Client: My target is a Mov34/MPN/PAD-1 family protein from Klebsiella pneumoniae, possibly just one domain of it.

Target sequence: MATCELTFRDDNDELVVITAKVMSQLLSFRQLSPESHEAAGVLIGERRGIHLVIHDLSVPGKGDKRTRFSVDRCGPHHQEAVDAAFYRSKGTLQYLGEWHTHPEDYPHPSFSR

My starting minibinder, 73 residues long: MAVLEPENGLKVPRIERERNENGEVVLIGDLDEFGDLTEEQEREVLRRLGELLSAEEAEALRFFMRHVRLRRR

Modelled complex:
């Protein structure tokens, strides 16, 4: 697969590294959801001082509740993915954030919570 | 970054490319500034990124900028 990792550096000298795996998975979600389905998951990676390396993400699955304007990622597989990564990495990998999609007919995300 | 403002004022957040000491590409910019772009601004950012990245990488980055929320410290 032809994607490479990307590194961002902001004005505070903090790096965010997005691994090739995550880049590839993001592209596959674009290809799998042409009908603008709401999807959500968590981001998994490591903190190296002030820097972040995003190694993985969880994906929608059974137990999630999805609507046009929000997702409730209540399926156990999201927490299971975090726990498995933590165990496999001997504590290096952890939750780093969330991702979600919403219909294209929303100009801006309205996420008050 | 020089002044890249057309007369009618389509401004985009700063994004630059450089190489680190290992020769790897690094993008300079604040990810939060890319989360509120209009479609016109997004198109211009992607056009500039297309000169620095593959089309696939630029698309994945656009997705990341729009839909990802990182836990800040």
């Amino acid at each position: 697969m032809a994607t490479c990792e990307l590194t961002f550096r902001d004005d505070n000298d903090e790096l965010v590294v997005i691994t090739a795996k995550v880049m590839s998975q993001l592209l596959s979600f674009r290809q799998l959801s042409p009908e603008s389905h709401e999807a959500a998951g968590v981001l998994i990676g490591e903190r190296r001082g002030i820097h972040l390396v995003i190694h993985d993400l969880s994906v929608p699955g059974k137990g999630d509740k999805r609507t046009r304007f929000s997702v409730d990622r209540c399926g156990p597989h999201h927490q299971e993915a975090v726990d498995a990564a933590f165990y496999r990495s001997k504590g290096t990998l952890q939750y780093l954030g969330e991702w979600h999609t919403h219909p294209e007919d929303y100009p801006h995300p309205s996420f008050s919570r | 970054m020089a002044v890249l403002e057309p007369e009618n004022g389509l401004k985009v957040p700063r994004i630059e490319r450089e190489r680190n000491e290992n020769g790897e590409v690094v993008l300079i910019g604040d990810l939060d500034e890319f989360g509120d772009l209009t479609e016109e601004q997004e198109r211009e950012v992607l056009r500039r990124l297309g000169e620095l990245l593959s089309a696939e990488e630029a698309e994945a980055l656009r997705f990341f900028m729009r839909h990802v929320r990182l836990r800040r410290r």

What is the site like?

Consultant: It includes two target strands, around T7 to R9 and Y95 to H100, and a helical patch around the target's M23, L26 and L27. Every structure and outcome here is computed rather than measured. Residues belong to the binder unless we say they are the target's.

Client: V25 grazes target T7, A60 grazes target M23 and L27, and L61 rests on target F8. After V25->P, A60->I and L61->Q, does predicted binding go down?

Consultant: Yes, it is predicted to fall below the starting design, and no reliable pose emerges. Proline may disturb the strand, while glutamine is a more polar partner for the target's F8 ring.

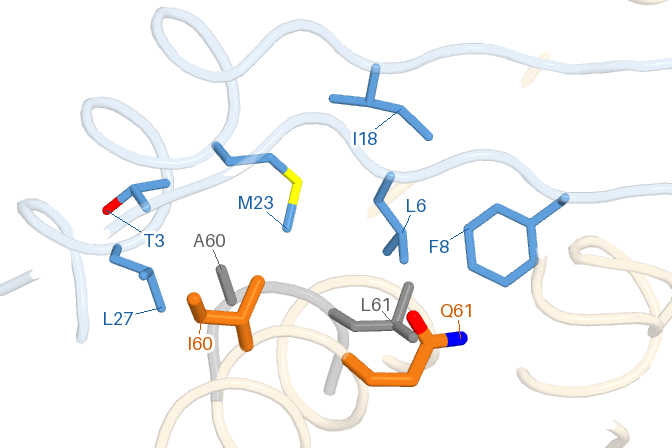
A60->I and L61->Q near target F8, M23 and L27, with old side chains gray, new ones orange and target residues blue. Dashes in these pictures mark polar contacts in a single prediction; only those that persist from model to model count as bonds in the text.

Client: V26 contacts target T7, and F63 target L26, R30 and T101. H67 lies along target H100 to H102, hydrogen-bonding to the backbone. If we make V26->R, F63->R and H67->R, do we lose predicted affinity?

Consultant: Yes, predicted affinity falls sharply, and the mutant cannot be placed with confidence. Three long, charged side chains probably suit these packed positions poorly.

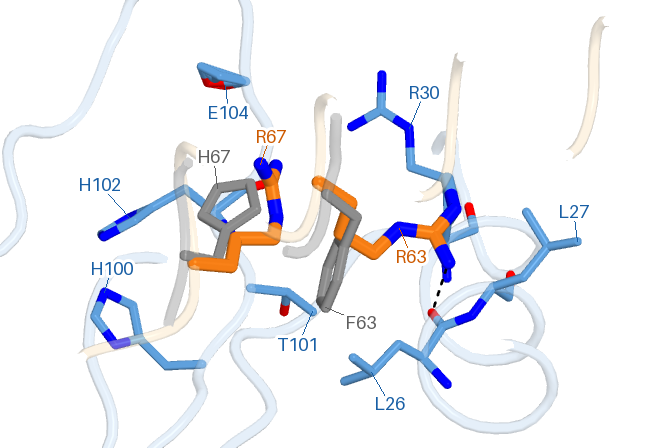
H67->R and F63->R near target L26, R30 and H100 to H102.

Client: L27 pairs with the backbone of target T7 and R9 and touches target F8. H67 bonds to target H100, and V68 skims target L43, E98 and W99. Are L27->H, H67->T and V68->R bad news for modelled binding?

Consultant: Yes, the prediction is bad news, so the starting design remains the current lead. The pose is uncertain, but I suspect positions 27 and 68 need hydrophobic side chains.

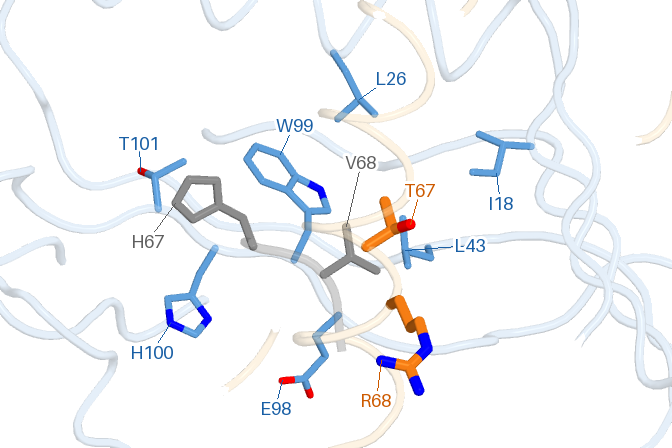
H67->T and V68->R, laid onto the earlier pose, near target L43, W99 and H100.

Client: V45 has no steady target contact, L61 meets target F8, and H67 meets target H100. After V45->L, L61->R and H67->R, does predicted binding drop?

Consultant: Yes, a large drop is predicted, with no dependable pose. Burying arginine at either interface position could be costly.

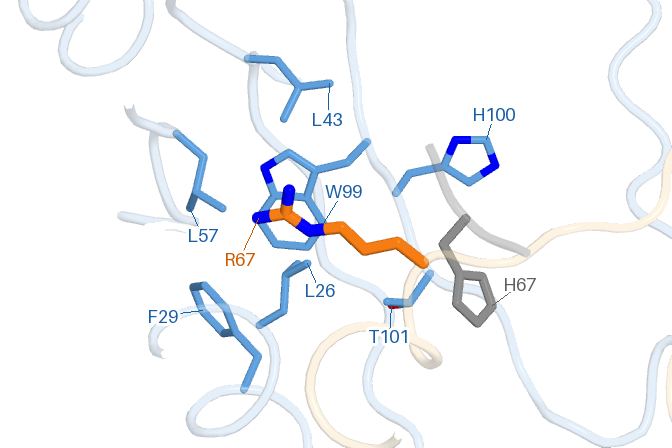
H67->R, laid onto the earlier pose, near target L26, W99, H100 and T101.

Client: H67 covers target H100 to H102, while V68 only brushes target L43, E98 and W99. With H67->N and V68->I, do we lose predicted affinity?

Consultant: No, we are predicted to gain it, and this becomes the current lead. N67 keeps the backbone pairing with target H100, and I68 also brushes target I18 and L26. L70 gains target I54, although R66 loses its salt bridge to target E104. Isoleucine may fill the hydrophobic space better, but either edit could be responsible.

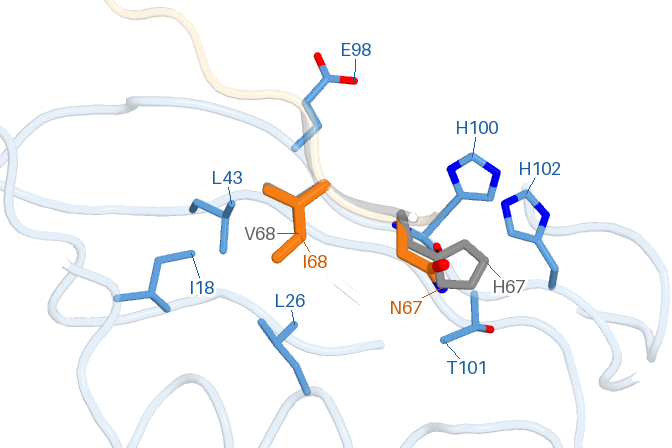
H67->N and V68->I near target I18, L26, L43 and H100.

Client: R14 forms a salt bridge with target D11, I28 grazes target R9, and L70 sits against target I54. Are R14->V, I28->V and L70->P bad news for predicted binding?

Consultant: Yes, very bad news in the prediction, which finds no convincing pose. Valine cannot keep the salt bridge, and proline, lacking a backbone NH, probably disrupts the binder's last strand.

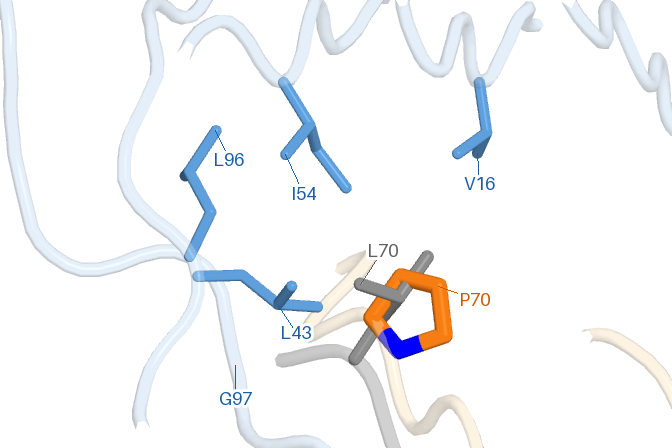
L70->P near target V16, I54 and L96.

Client: L27 and L31 both touch target F8, L31 also meets target V16, and I28 skims target R9. After L27->E, I28->Y and L31->V, does modelled binding go down?

Consultant: Yes, modelled binding goes far down, and the placement is unresolved. A carboxylate and a shorter side chain would plausibly spoil the hydrophobic cover over target F8.

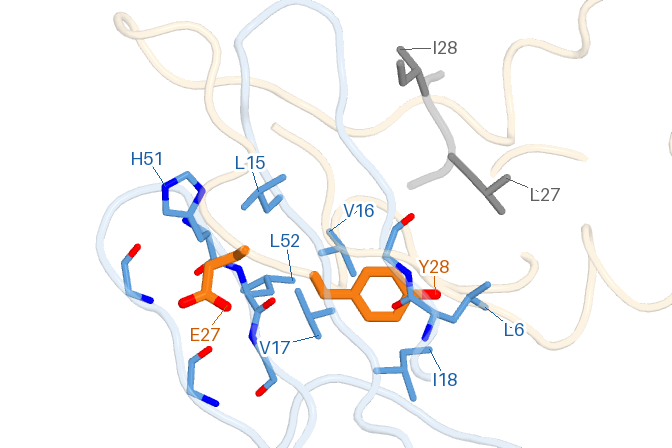
L27->E and I28->Y, laid onto the earlier pose, near target L6, T7 and V16.

Client: I28 lightly contacts target R9, as A60 does target C4, L6 and M23. If we make I28->R and A60->Y, do we lose computed affinity?

Consultant: Yes, computed affinity falls. Y60 lies against target C4, M23 and L27 and bonds to the backbone of target A2. R28 now meets target T7, while L27 loses its hold on target F8 and R9. The strand seems to slip, outweighing the added contacts.

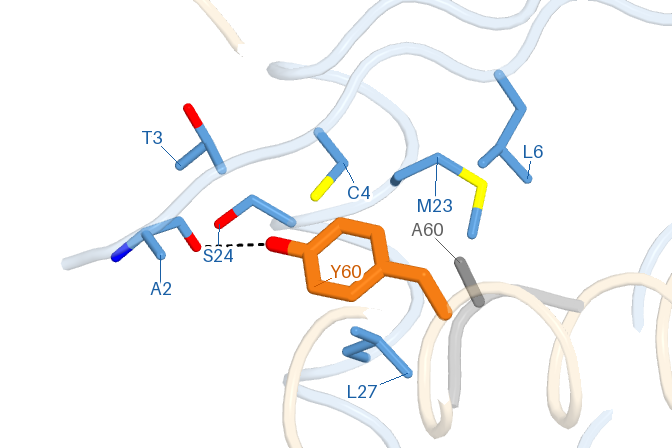
A60->Y near target A2, C4, M23 and L27.

Client: E24 sits near the like-charged target E5, and L52 has no lasting target contact. Are E24->Q and L52->E bad news for predicted binding?

Consultant: No, the prediction is good news, and both edits join the current lead. Q24 just grazes target E5, R71 gains a salt bridge to target E98, and I68 settles against target L26. Removing a repulsion is a plausible cause, though E52 may contribute indirectly.

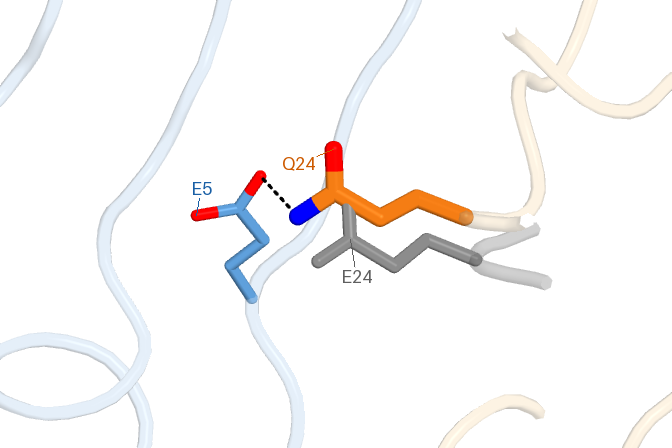
E24->Q beside target E5.

Client: E18 forms a salt bridge with target R9. R71 forms one with target E98 and holds target Y95 and L96. After E18->W and R71->L, does predicted binding weaken?

Consultant: Yes, it is predicted to weaken greatly. W18 finds no steady partner. L71 keeps the packing and backbone pairing but drops a hydrogen bond to target Y95. Losing both salt bridges probably matters, and R14's bridge to target D11 goes too.

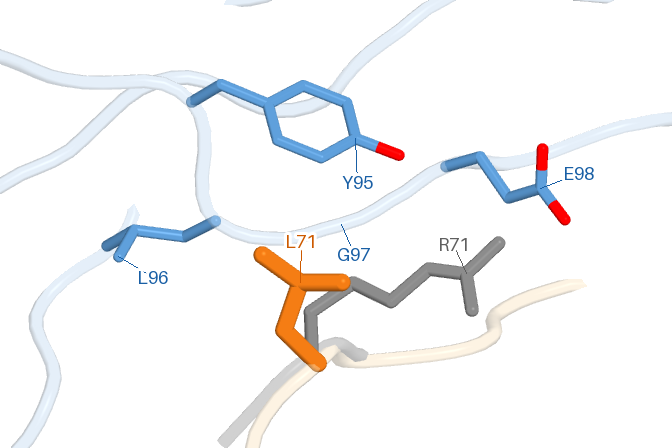
R71->L near target Y95 to E98.

Client: R66 brushes target H102 and P103, R69 pairs with the backbone of target E98, and R71 bridges to that glutamate's side chain. With R66->T, R69->H and R71->W, do we lose expected affinity?

Consultant: Yes, expected affinity falls steeply. T66 bonds to target H102, H69 touches target H100, and W71 reaches target G97, but the salt bridge disappears. Removing three positive charges near acidic target residues may cost more than these contacts return.

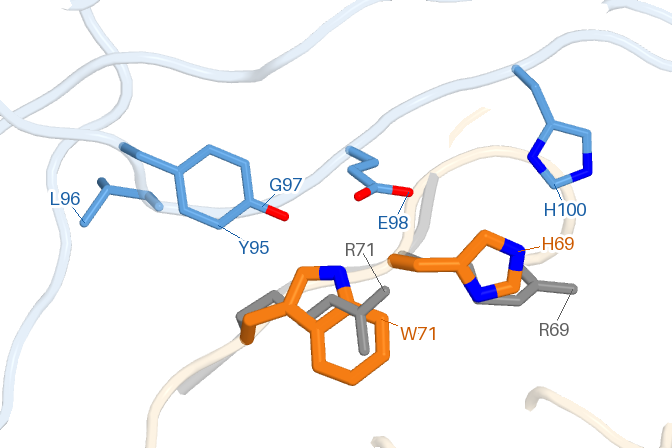
R71->W and R69->H near target Y95, G97, E98 and H100.

Client: G29 pairs with the backbone of target R9, and L31 rests on target F8 and V16. Are G29->V and L31->W bad news for modelled binding?

Consultant: Yes, as modelled they are very bad news. V29 now pairs with target T7 and R9, as L27 does in the current lead, and W31 also pairs with target R9. The R14 and E18 salt bridges vanish. The added bulk apparently shifts the strand out of register.

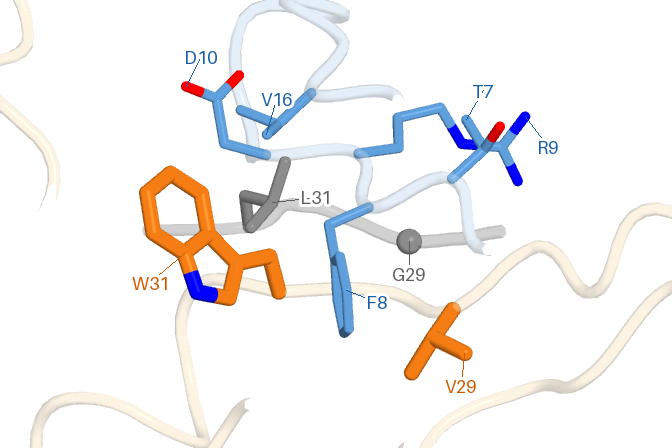
G29->V and L31->W, with the old binder laid onto the new pose, near target T7, F8 and R9.

Client: E18 pairs its charge with target R9, and F63 nestles among target L26, L27, R30 and T101. After E18->I and F63->W, does predicted binding go down?

Consultant: Yes, predicted binding goes down heavily, leaving no trustworthy pose. Isoleucine removes the charge, and tryptophan may be too large for the phenylalanine's niche.

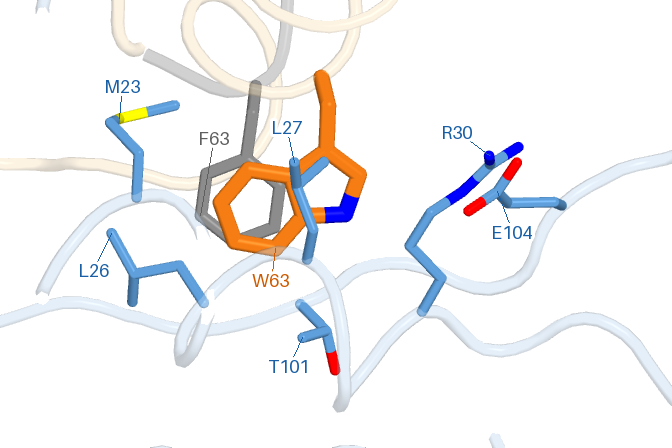
F63->W near target L26, L27, R30 and T101.

Client: V26 leans on target T7, and R66 skims target H102 and P103. If we make V26->L and R66->N, do we lose predicted affinity?

Consultant: Yes, predicted affinity falls a long way. L26 adds target R9 and N66 bonds to target H102, but N67, I68 and L70 lose their packing against target H100, L26 and I54, respectively. That loosening may explain it.

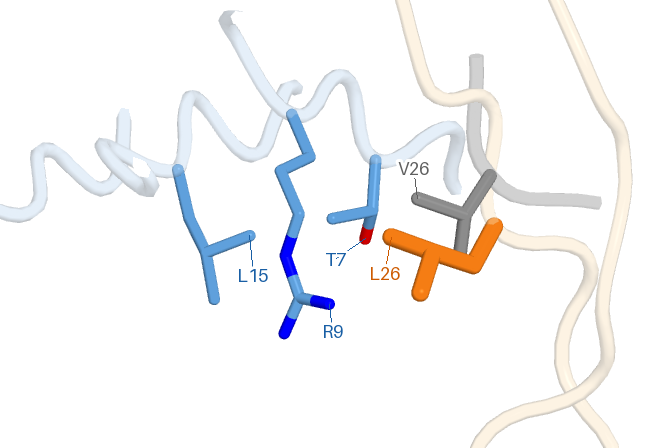
V26->L near target T7, R9 and L15.

Client: R69 makes backbone hydrogen bonds with target E98, and R73 makes one with target R47. Are R69->L and R73->G bad news for computed binding?

Consultant: Yes, the computed result is very bad news. L69 keeps its pairing, G73 hardly reaches target R47, and I68 and L70 lose packing. Lost positive charge or a floppier tail might contribute, but the contacts don't fully explain so large a loss.

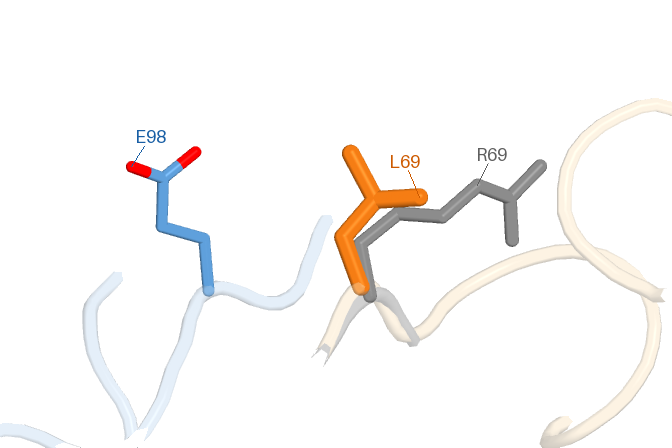
R69->L beside target E98.

Client: L27 lies along target T7 to R9, and R73 bonds to target R47. After L27->A and R73->M, does predicted binding decline?

Consultant: Yes, a steep decline is predicted. A27 retains the pairing and still touches target F8, while M73 loses its bond and I68 eases off target L26. Alanine probably buries less of the aromatic ring than leucine does, though its effect isn't isolated.

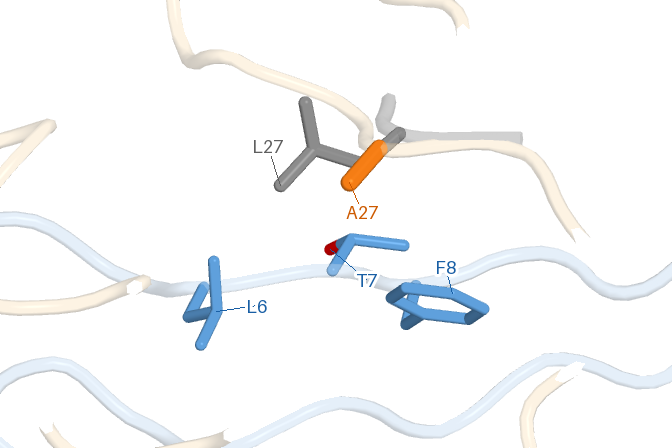
L27->A near target L6, T7 and F8.

Client: A60 grazes target C4, L6 and M23. R72 forms salt bridges with target D10 and E14 and contacts target V16, L52 and R47. With A60->F and R72->G, do we lose modelled affinity?

Consultant: Yes, modelled affinity falls sharply. F60 fits against target L6, I18, M23, L26 and L27, but G72 keeps only a backbone bond to target R47. Losing the arginine may outweigh the new packing, or the ring may crowd its neighbours, since F63 loses target L27.

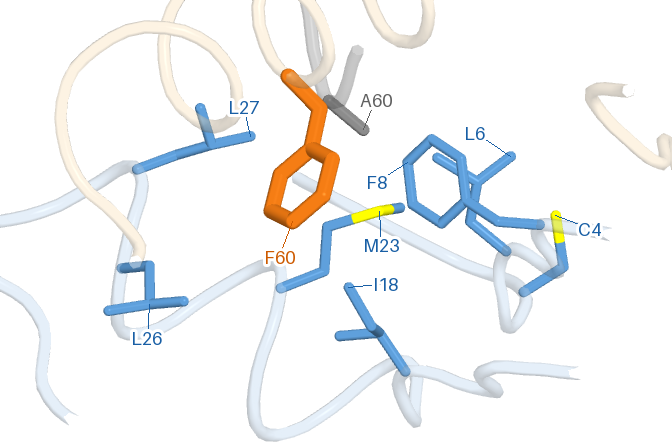
A60->F near target L6, I18, M23, L26 and L27.

Client: E57 rests against target C4, and R73 has its backbone bond to target R47. Are E57->M and R73->W bad news for predicted binding?

Consultant: No, the prediction is neither good nor bad, so the current lead stays. M57 still meets target C4, and W73 only brushes target R47. Neither original side chain appears essential, unless the effects cancel.

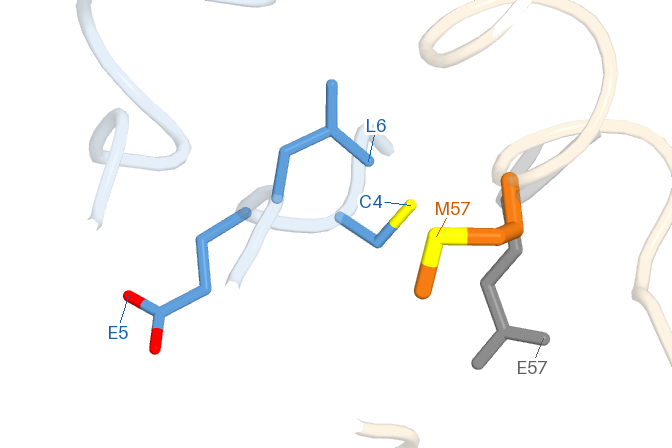
E57->M near target C4, E5 and L6.

Client: I28 lies against target R9, F34 scarcely reaches target F8, and G50 has no steady target contact. After I28->T, F34->V and G50->R, does predicted binding go down?

Consultant: No, it is predicted to go up instead, and all three edits are kept. T28 still meets target R9, V34 packs against target F8, G29 adds backbone pairing with target D11, and I68 engages target L43. Some packing is lost, including L31 against target V16. The smaller side chains may let the strands pair further, but no single edit can take the credit.

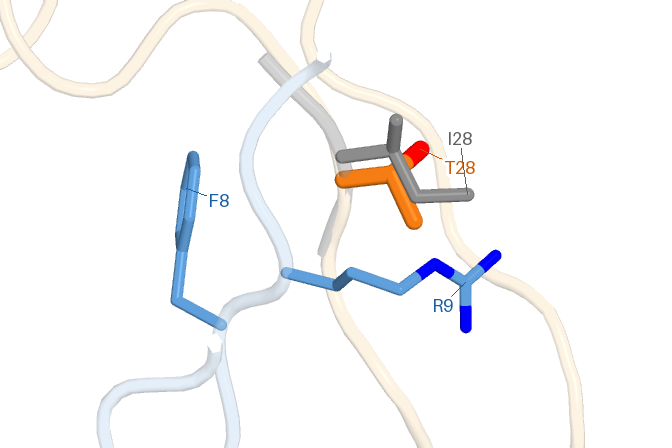
I28->T near target F8 and R9.

Client: Which design is best overall?

Consultant: That last mutant, which is predicted to bind far better than the start. It carries E24->Q, I28->T, F34->V, G50->R, L52->E, H67->N and V68->I.

Its sequence: MAVLEPENGLKVPRIERERNENGQVVLTGDLDEVGDLTEEQEREVLRRLREELSAEEAEALRFFMRNIRLRRR

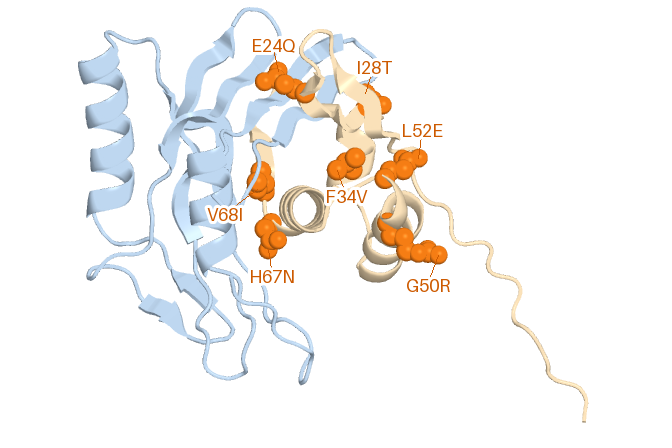
The whole final complex, with the target pale blue, the binder pale orange and side chains that differ from the start as orange spheres.

Client: What does this target want from a binder?

Consultant: The edits all come in groups, so each preference is an inference. The predictions favor two runs of backbone pairing: L27 and G29 with target T7, R9 and D11, and N67, R69 and R71 with target H100, E98 and L96.

They favor hydrophobic side chains alongside these: L27, L31 and V34 around target F8, F63 against the target's helix, F64 against target L6, F8 and I18, and I68 against target L43. Around that core they favor complementary charges, with R14 facing target D11, E18 facing target R9, and R72 facing target D10 and E14. Neutral glutamine suits position 24 near target E5, and mutants replacing R66, R69 or R71 all fare much worse.

They disfavor proline in the strands, charged or polar replacements in the hydrophobic core, and added bulk at positions 28, 29, 31 or 60, where extra contacts can come at the expense of existing ones.